Biochemist: What is the target, and where does the binder sit?

Structural biologist: It is a Mycobacterium aquaticum protein annotated as "polyketide cyclase / dehydrase and lipid transport". The site spans an early loop and helix, a glycine-rich loop and the C-terminus. All structures and binding changes here come from computation, with nothing measured.

Biochemist: The target sequence is MIEIGSRKRNLPAPPHVVFHDLVSPRSAGVRSWLHLLDDEVAPDVLERQESGHVVWSSLWPRRVDARITFELRQGGPGGGTDLRWTLTVDEPAPDESLTGHMRKRINTLIHAKLRYTYGQ

The starting 75-residue minibinder is MTEEKKELEIILQKIASALSARLEEIAAKSKGGRKSEEFKKLLEIFLLVMKAYAPVMSPDMKKIFKRMYKRIIKQ

The two are predicted to dock like this:
Amino acid sequence: MIEIGSRKRNLPAPPHVVFHDLVSPRSAGVRSWLHLLDDEVAPDVLERQESGHVVWSSLWPRRVDARITFELRQGGPGGGTDLRWTLTVDEPAPDESLTGHMRKRINTLIHAKLRYTYGQ
Amino acid sequence: MTEEKKELEIILQKIASALSARLEEIAAKSKGGRKSEEFKKLLEIFLLVMKAYAPVMSPDMKKIFKRMYKRIIKQ
Repeated sequence: MIEIGSRKRNLPAPPHVVFHDLVSPRSAGVRSWLHLLDDEVAPDVLERQESGHVVWSSLWPRRVDARITFELRQGGPGGGTDLRWTLTVDEPAPDESLTGHMRKRINTLIHAKLRYTYGQ
Repeated sequence: MTEEKKELEIILQKIASALSARLEEIAAKSKGGRKSEEFKKLLEIFLLVMKAYAPVMSPDMKKIFKRMYKRIIKQ
């Protein structure tokens, strides 16, 4: 298993709020922030530790071995949550085009769509 | 933190985020948006929620409300 992407950013919500949204990404009904593409599938939550980490199964039928690990830490002086996502796959790694697409999709879902639900 | 307090703060985040988003939207539509009756009323509600729940908010939740407030009034 190898790491093919990772990014950390602050979300303007407490860790237990972010955790709740990551373990229940579809519970908000039709207004869910988890806007998947036609070639994507909803993840299963494979692992969880309250306000600490969450592991998702792959969004991509083309790489069912992909895993997305979220690590949550309480933010610094400004508060909120420092959230790191890490993307891992089994060998061999996808080509650069698919790797770039996968990273961009995670960033869009987490650091645009989810983040937008907490305000700008 | 108790489960009841966690559930309360999940709800508080949703309320605060919705109010903050609408307030910023009104402010962005025009220069006079912050003088509108809708903006003033929504800001009063935002401040009421913050004041009413401040005694039971976690320190991090207080920081989030203050962060939102600063963005709402920045100009």

What happens with A21D+P59K?

Structural biologist: Neither Ala21 in binder helix 1 nor Pro59 in helix 3 has a steady target contact. The design ranks better and becomes the reference, our running best. Asp21 hydrogen-bonds to the backbone of target Gln120, and binder Arg67 no longer lies near the like-charged target Arg115. Lys59 makes no lasting contact, but the replacements come together, so neither earns sole credit.

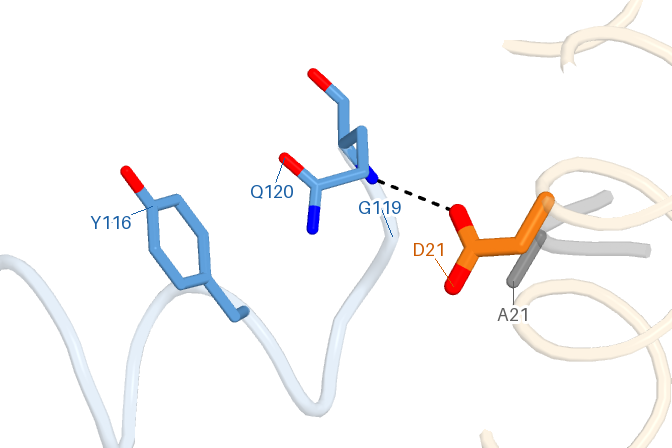
A21D near target Tyr116, Gly119 and Gln120, with the old side chain gray, the new one orange and target residues blue. In every panel, a dashed line is a polar contact in that particular model; only those that persist from model to model count as bonds in the text.

Biochemist: What about K14M?

Structural biologist: Lys14, in binder helix 1, has no consistent partner on the target. Yet the design ranks far worse, with no reliable binding arrangement. The contacts do not explain this.

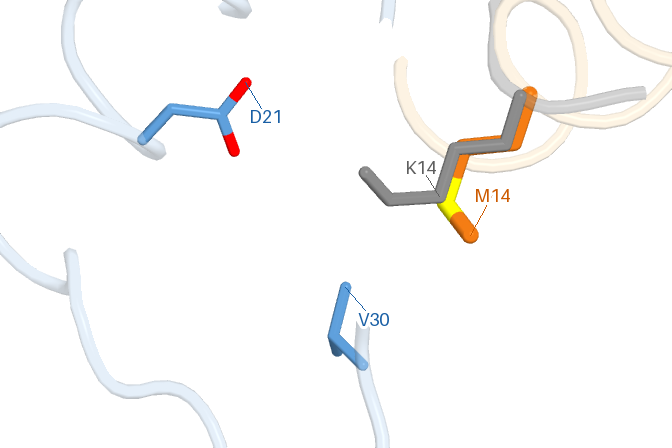
K14M overlaid on the reference pose, near target Asp21 and Val30.

Biochemist: And I10Q, on the same helix?

Structural biologist: Binder Ile10 rests against target Val17 and His20. With glutamine, binding is predicted to be much weaker, and the placement is uncertain. A polar amide probably suits this patch less than a branched hydrocarbon does.

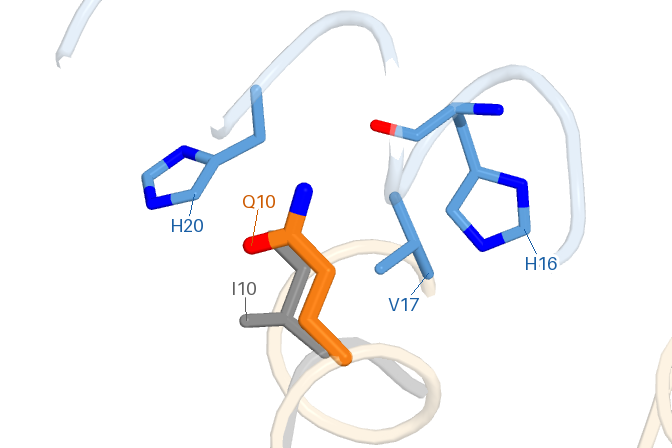
I10Q overlaid on the reference pose, near target His16, Val17 and His20.

Biochemist: How does E9Q+D60V fare?

Structural biologist: Glu9, in binder helix 1, touches and hydrogen-bonds to target His16. Asp60, in helix 3, lies against target Pro14 and Gln74, hydrogen-bonding to the latter. The pair ranks far lower, without a dependable pose. Two carboxylates disappear, and either loss could be responsible.

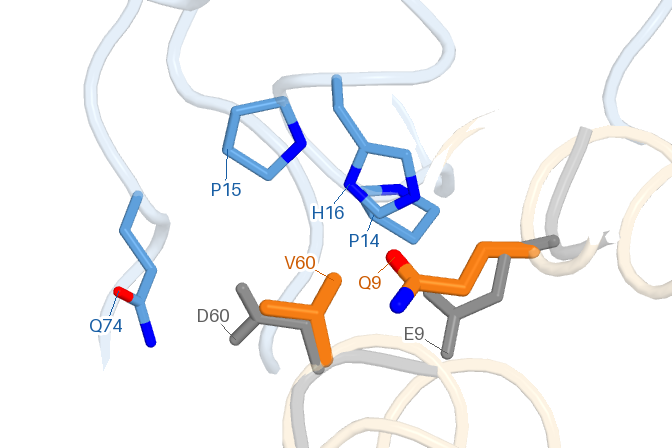
E9Q+D60V overlaid on the reference pose, near target Pro14, His16 and Gln74.

Biochemist: What about D60E+R67M?

Structural biologist: Binder Asp60 has those same contacts, while Arg67 hydrogen-bonds to target Asn10 and leans on Pro12. This design ranks much worse, and its position is unresolved. Glutamate keeps the charge but lengthens the reach, and methionine cannot donate arginine's hydrogen bond. Their effects cannot be separated here.

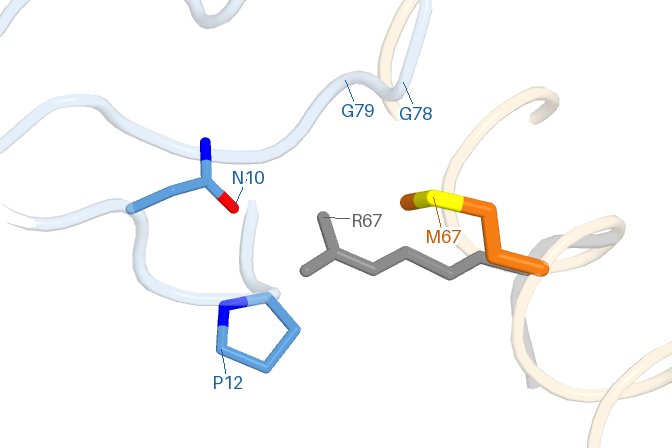
R67M overlaid on the reference pose, near target Asn10 and Pro12.

Biochemist: What does I10S do?

Structural biologist: It replaces the binder isoleucine covering target Val17 and His20. The design is predicted to bind far more weakly, with no convincing pose. Small serine and longer glutamine both fare poorly, suggesting this position needs nonpolar bulk.

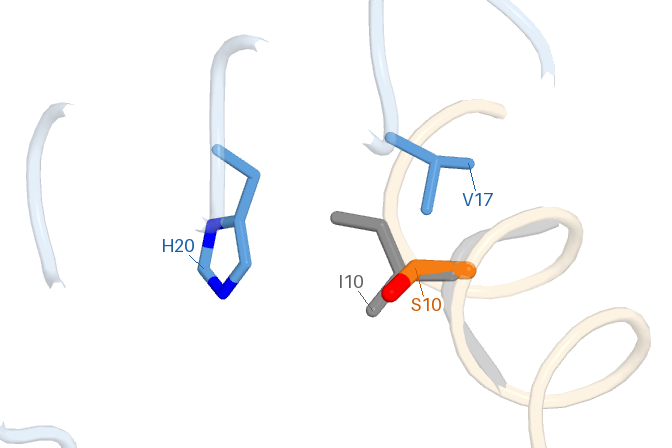
I10S overlaid on the reference pose, near target Val17 and His20.

Biochemist: And D21E?

Structural biologist: Binder Asp21 hydrogen-bonds to the backbone of target Gln120. Glutamate ranks worse. It holds no steady contact, and binder Arg67 is again near target Arg115. Since the charge is unchanged, the extra methylene probably misplaces the carboxylate.

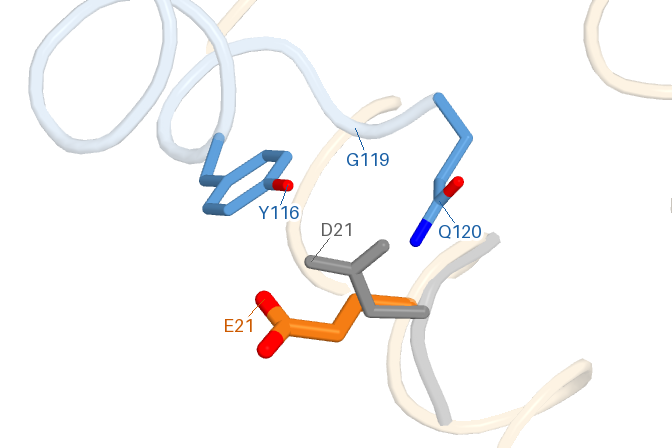
D21E near target Tyr116, Gly119 and Gln120.

Biochemist: What happens with M1V+R71N?

Structural biologist: Met1, at the binder's N-terminus, touches target His16, and Arg71, in helix 3, rests on target Gln120. The design ranks lower. Val1 loses the contact, Asn71 only grazes Gln120, and binder Asp60 stops packing against target Gln74. Both new side chains may be too short, though their shares are unknown.

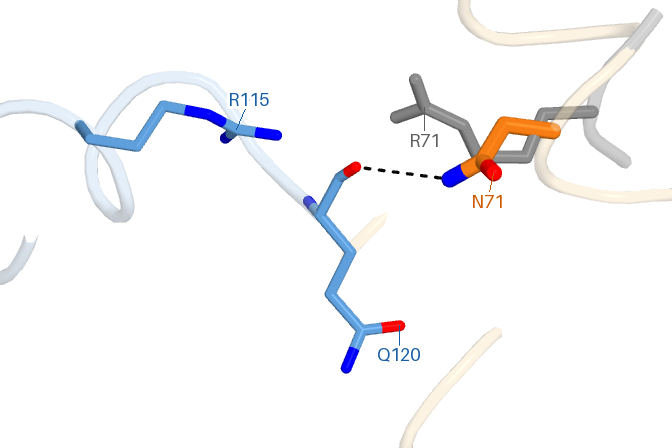
R71N near target Arg115 and Gln120.

Biochemist: What about M61E?

Structural biologist: Met61, in binder helix 3, lies against target Pro14. Predicted binding is much weaker, and no trustworthy pose emerges. Proline's nonpolar ring likely offers a carboxylate nothing to compensate for shedding water.

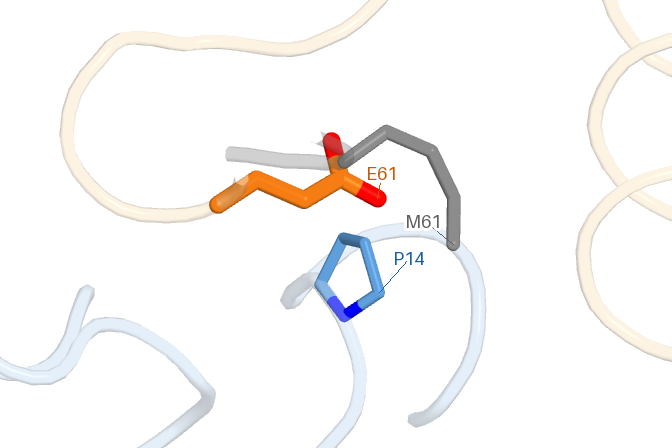
M61E overlaid on the reference pose, near target Pro14.

Biochemist: And R71A?

Structural biologist: This replaces the binder arginine resting on target Gln120. It ranks far worse. Ala71 has no stable target contact. Together with the asparagine design, that suggests arginine's length or charge matters here.

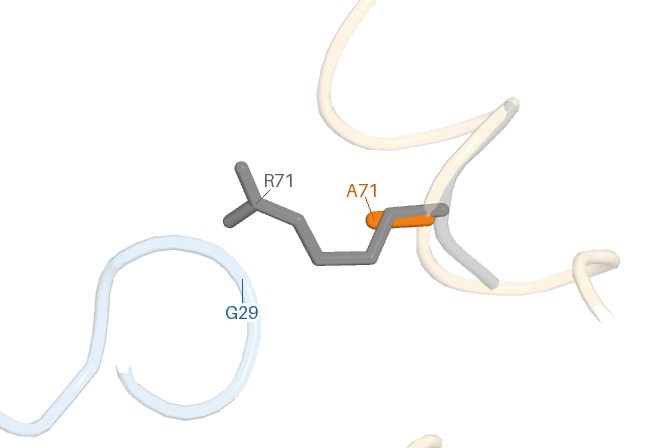
R71A near target Gly29, with the reference binder overlaid on the variant's pose.

Biochemist: How does S17T fare?

Structural biologist: Ser17, in binder helix 1, touches target Tyr118 and hydrogen-bonds to its backbone. The design is predicted to bind more tightly and becomes the reference, also carrying A21D+P59K. Thr17 still touches Tyr118 but lacks the hydrogen bond, and binder Ile10 loses target Val17. The added methyl may fit the tyrosine more snugly, but the contacts alone do not explain the gain.

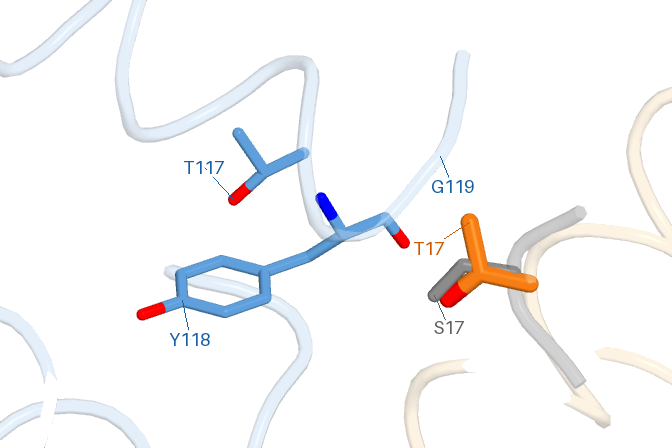
S17T near target Thr117, Tyr118 and Gly119.

Biochemist: What about E25D+R67A?

Structural biologist: Glu25, in binder helix 1, has no regular target contact, whereas Arg67 engages target Asn10 and Pro12. The design ranks much lower. Asp25 gains a hydrogen bond to target Gln120 and binder Ile10 regains target Val17, but Ala67 holds on to nothing. Losing arginine plausibly outweighs those gains, although this pair cannot establish that.

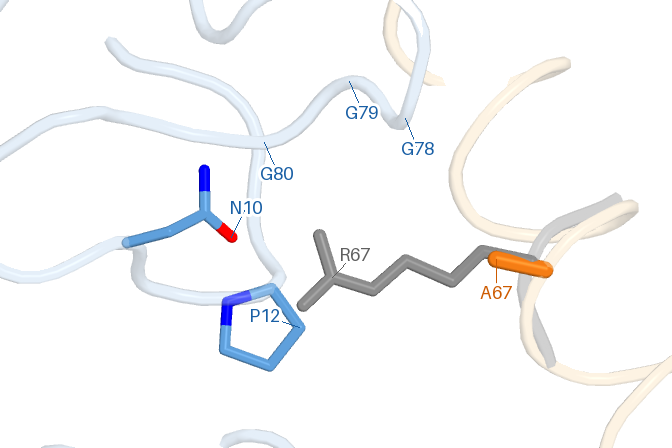
R67A near target Asn10, Pro12 and Gly79.

Biochemist: And R67Y by itself?

Structural biologist: Again it replaces the binder arginine linking target Asn10 and Pro12. It ranks far worse, with no credible placement. All three designs lacking Arg67 fare poorly, and this one isolates the position. Its flexible reach and hydrogen-bonding tip seem hard to reproduce.

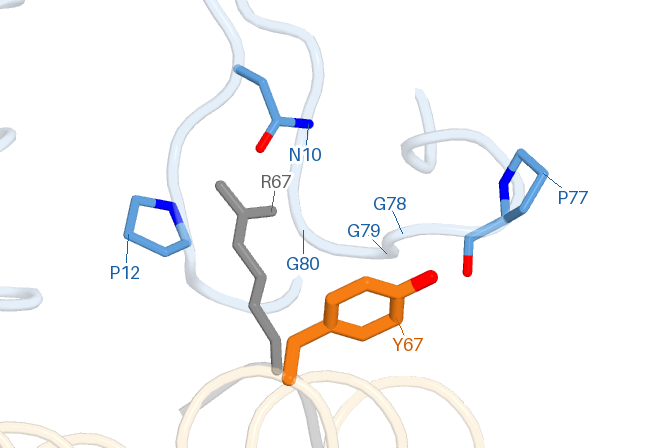
R67Y overlaid on the reference pose, near target Asn10, Pro12 and Gly78.

Biochemist: What does K63Y do?

Structural biologist: Lys63, in binder helix 3, lies against Gly79 in the target's glycine-rich loop. The design is expected to bind far more weakly, and its pose is uncertain. A rigid ring may crowd a loop that accommodates slender lysine, or the lost charge may matter.

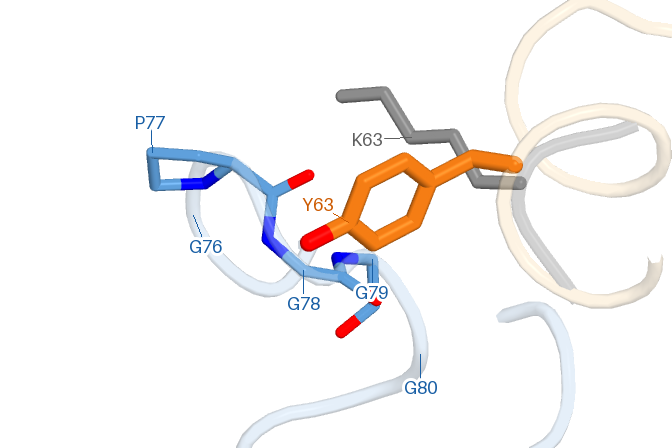
K63Y overlaid on the reference pose, near target Gly78, Gly79 and Gly80.

Biochemist: What about E9R?

Structural biologist: Binder Glu9 touches and hydrogen-bonds to target His16. With arginine, the design ranks far lower and cannot be placed reliably. The histidine probably prefers an acidic hydrogen-bond acceptor, which also fits the earlier design containing Gln9.

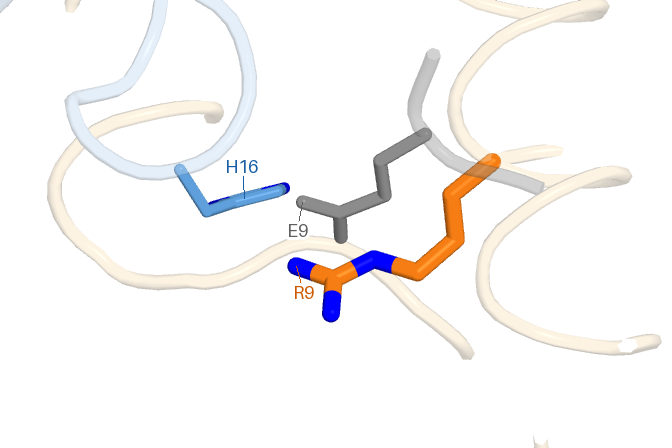
E9R overlaid on the reference pose, near target His16.

Biochemist: And D60K?

Structural biologist: Binder Asp60 sits against target Pro14 and hydrogen-bonds to Gln74. Lysine ranks much worse, leaving the binding arrangement unclear. Valine and glutamate also fare poorly, albeit alongside other replacements, so both short reach and an acidic tip may matter.

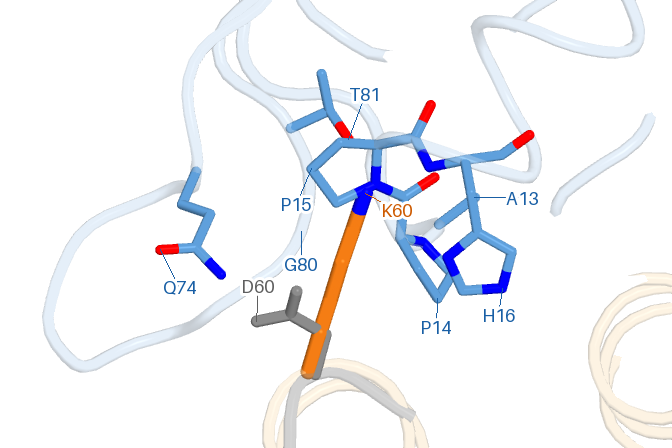
D60K overlaid on the reference pose, near target Pro14, His16 and Gln74.

Biochemist: Which design is best overall?

Structural biologist: The one carrying S17T+A21D+P59K, which ranks far better than the start and has a confidently predicted interface. Its sequence is MTEEKKELEIILQKIATALSDRLEEIAAKSKGGRKSEEFKKLLEIFLLVMKAYAPVMSKDMKKIFKRMYKRIIKQ

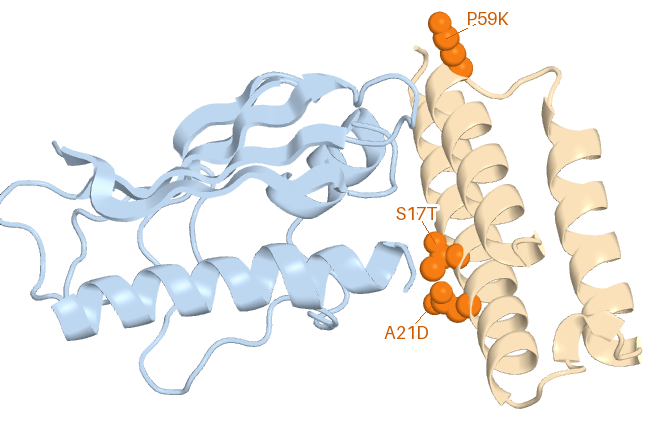
The final complex, with the target pale blue, the binder pale orange and side chains that differ from the start as orange spheres.

Biochemist: So what does this target want from a binder?

Structural biologist: On binder helix 1, the predictions favor acidic Glu9 against target His16, nonpolar Ile10 against His20, threonine over serine at position 17 beside Tyr118, and short Asp21 at the Gln120 backbone. Binder Lys6 forms a salt bridge with target Glu50, and Gln13 hydrogen-bonds to the target's Pro12 backbone, though neither is varied.

On helix 3, they favor Asp60 at target Gln74, nonpolar Met61 on Pro14, slender Lys63 beside Gly79 and Arg67 reaching Asn10. Binder Ile64, also unvaried, covers target Pro12 through Pro14. The predictions support keeping binder Lys14 and Arg71 too, although neither has a steady contact in the final model.

What they disfavor is polar side chains at binder positions 10 and 61, charge reversal at 9 or 60, tyrosine at 63 or 67, lengthening Asp21 and trimming Arg71.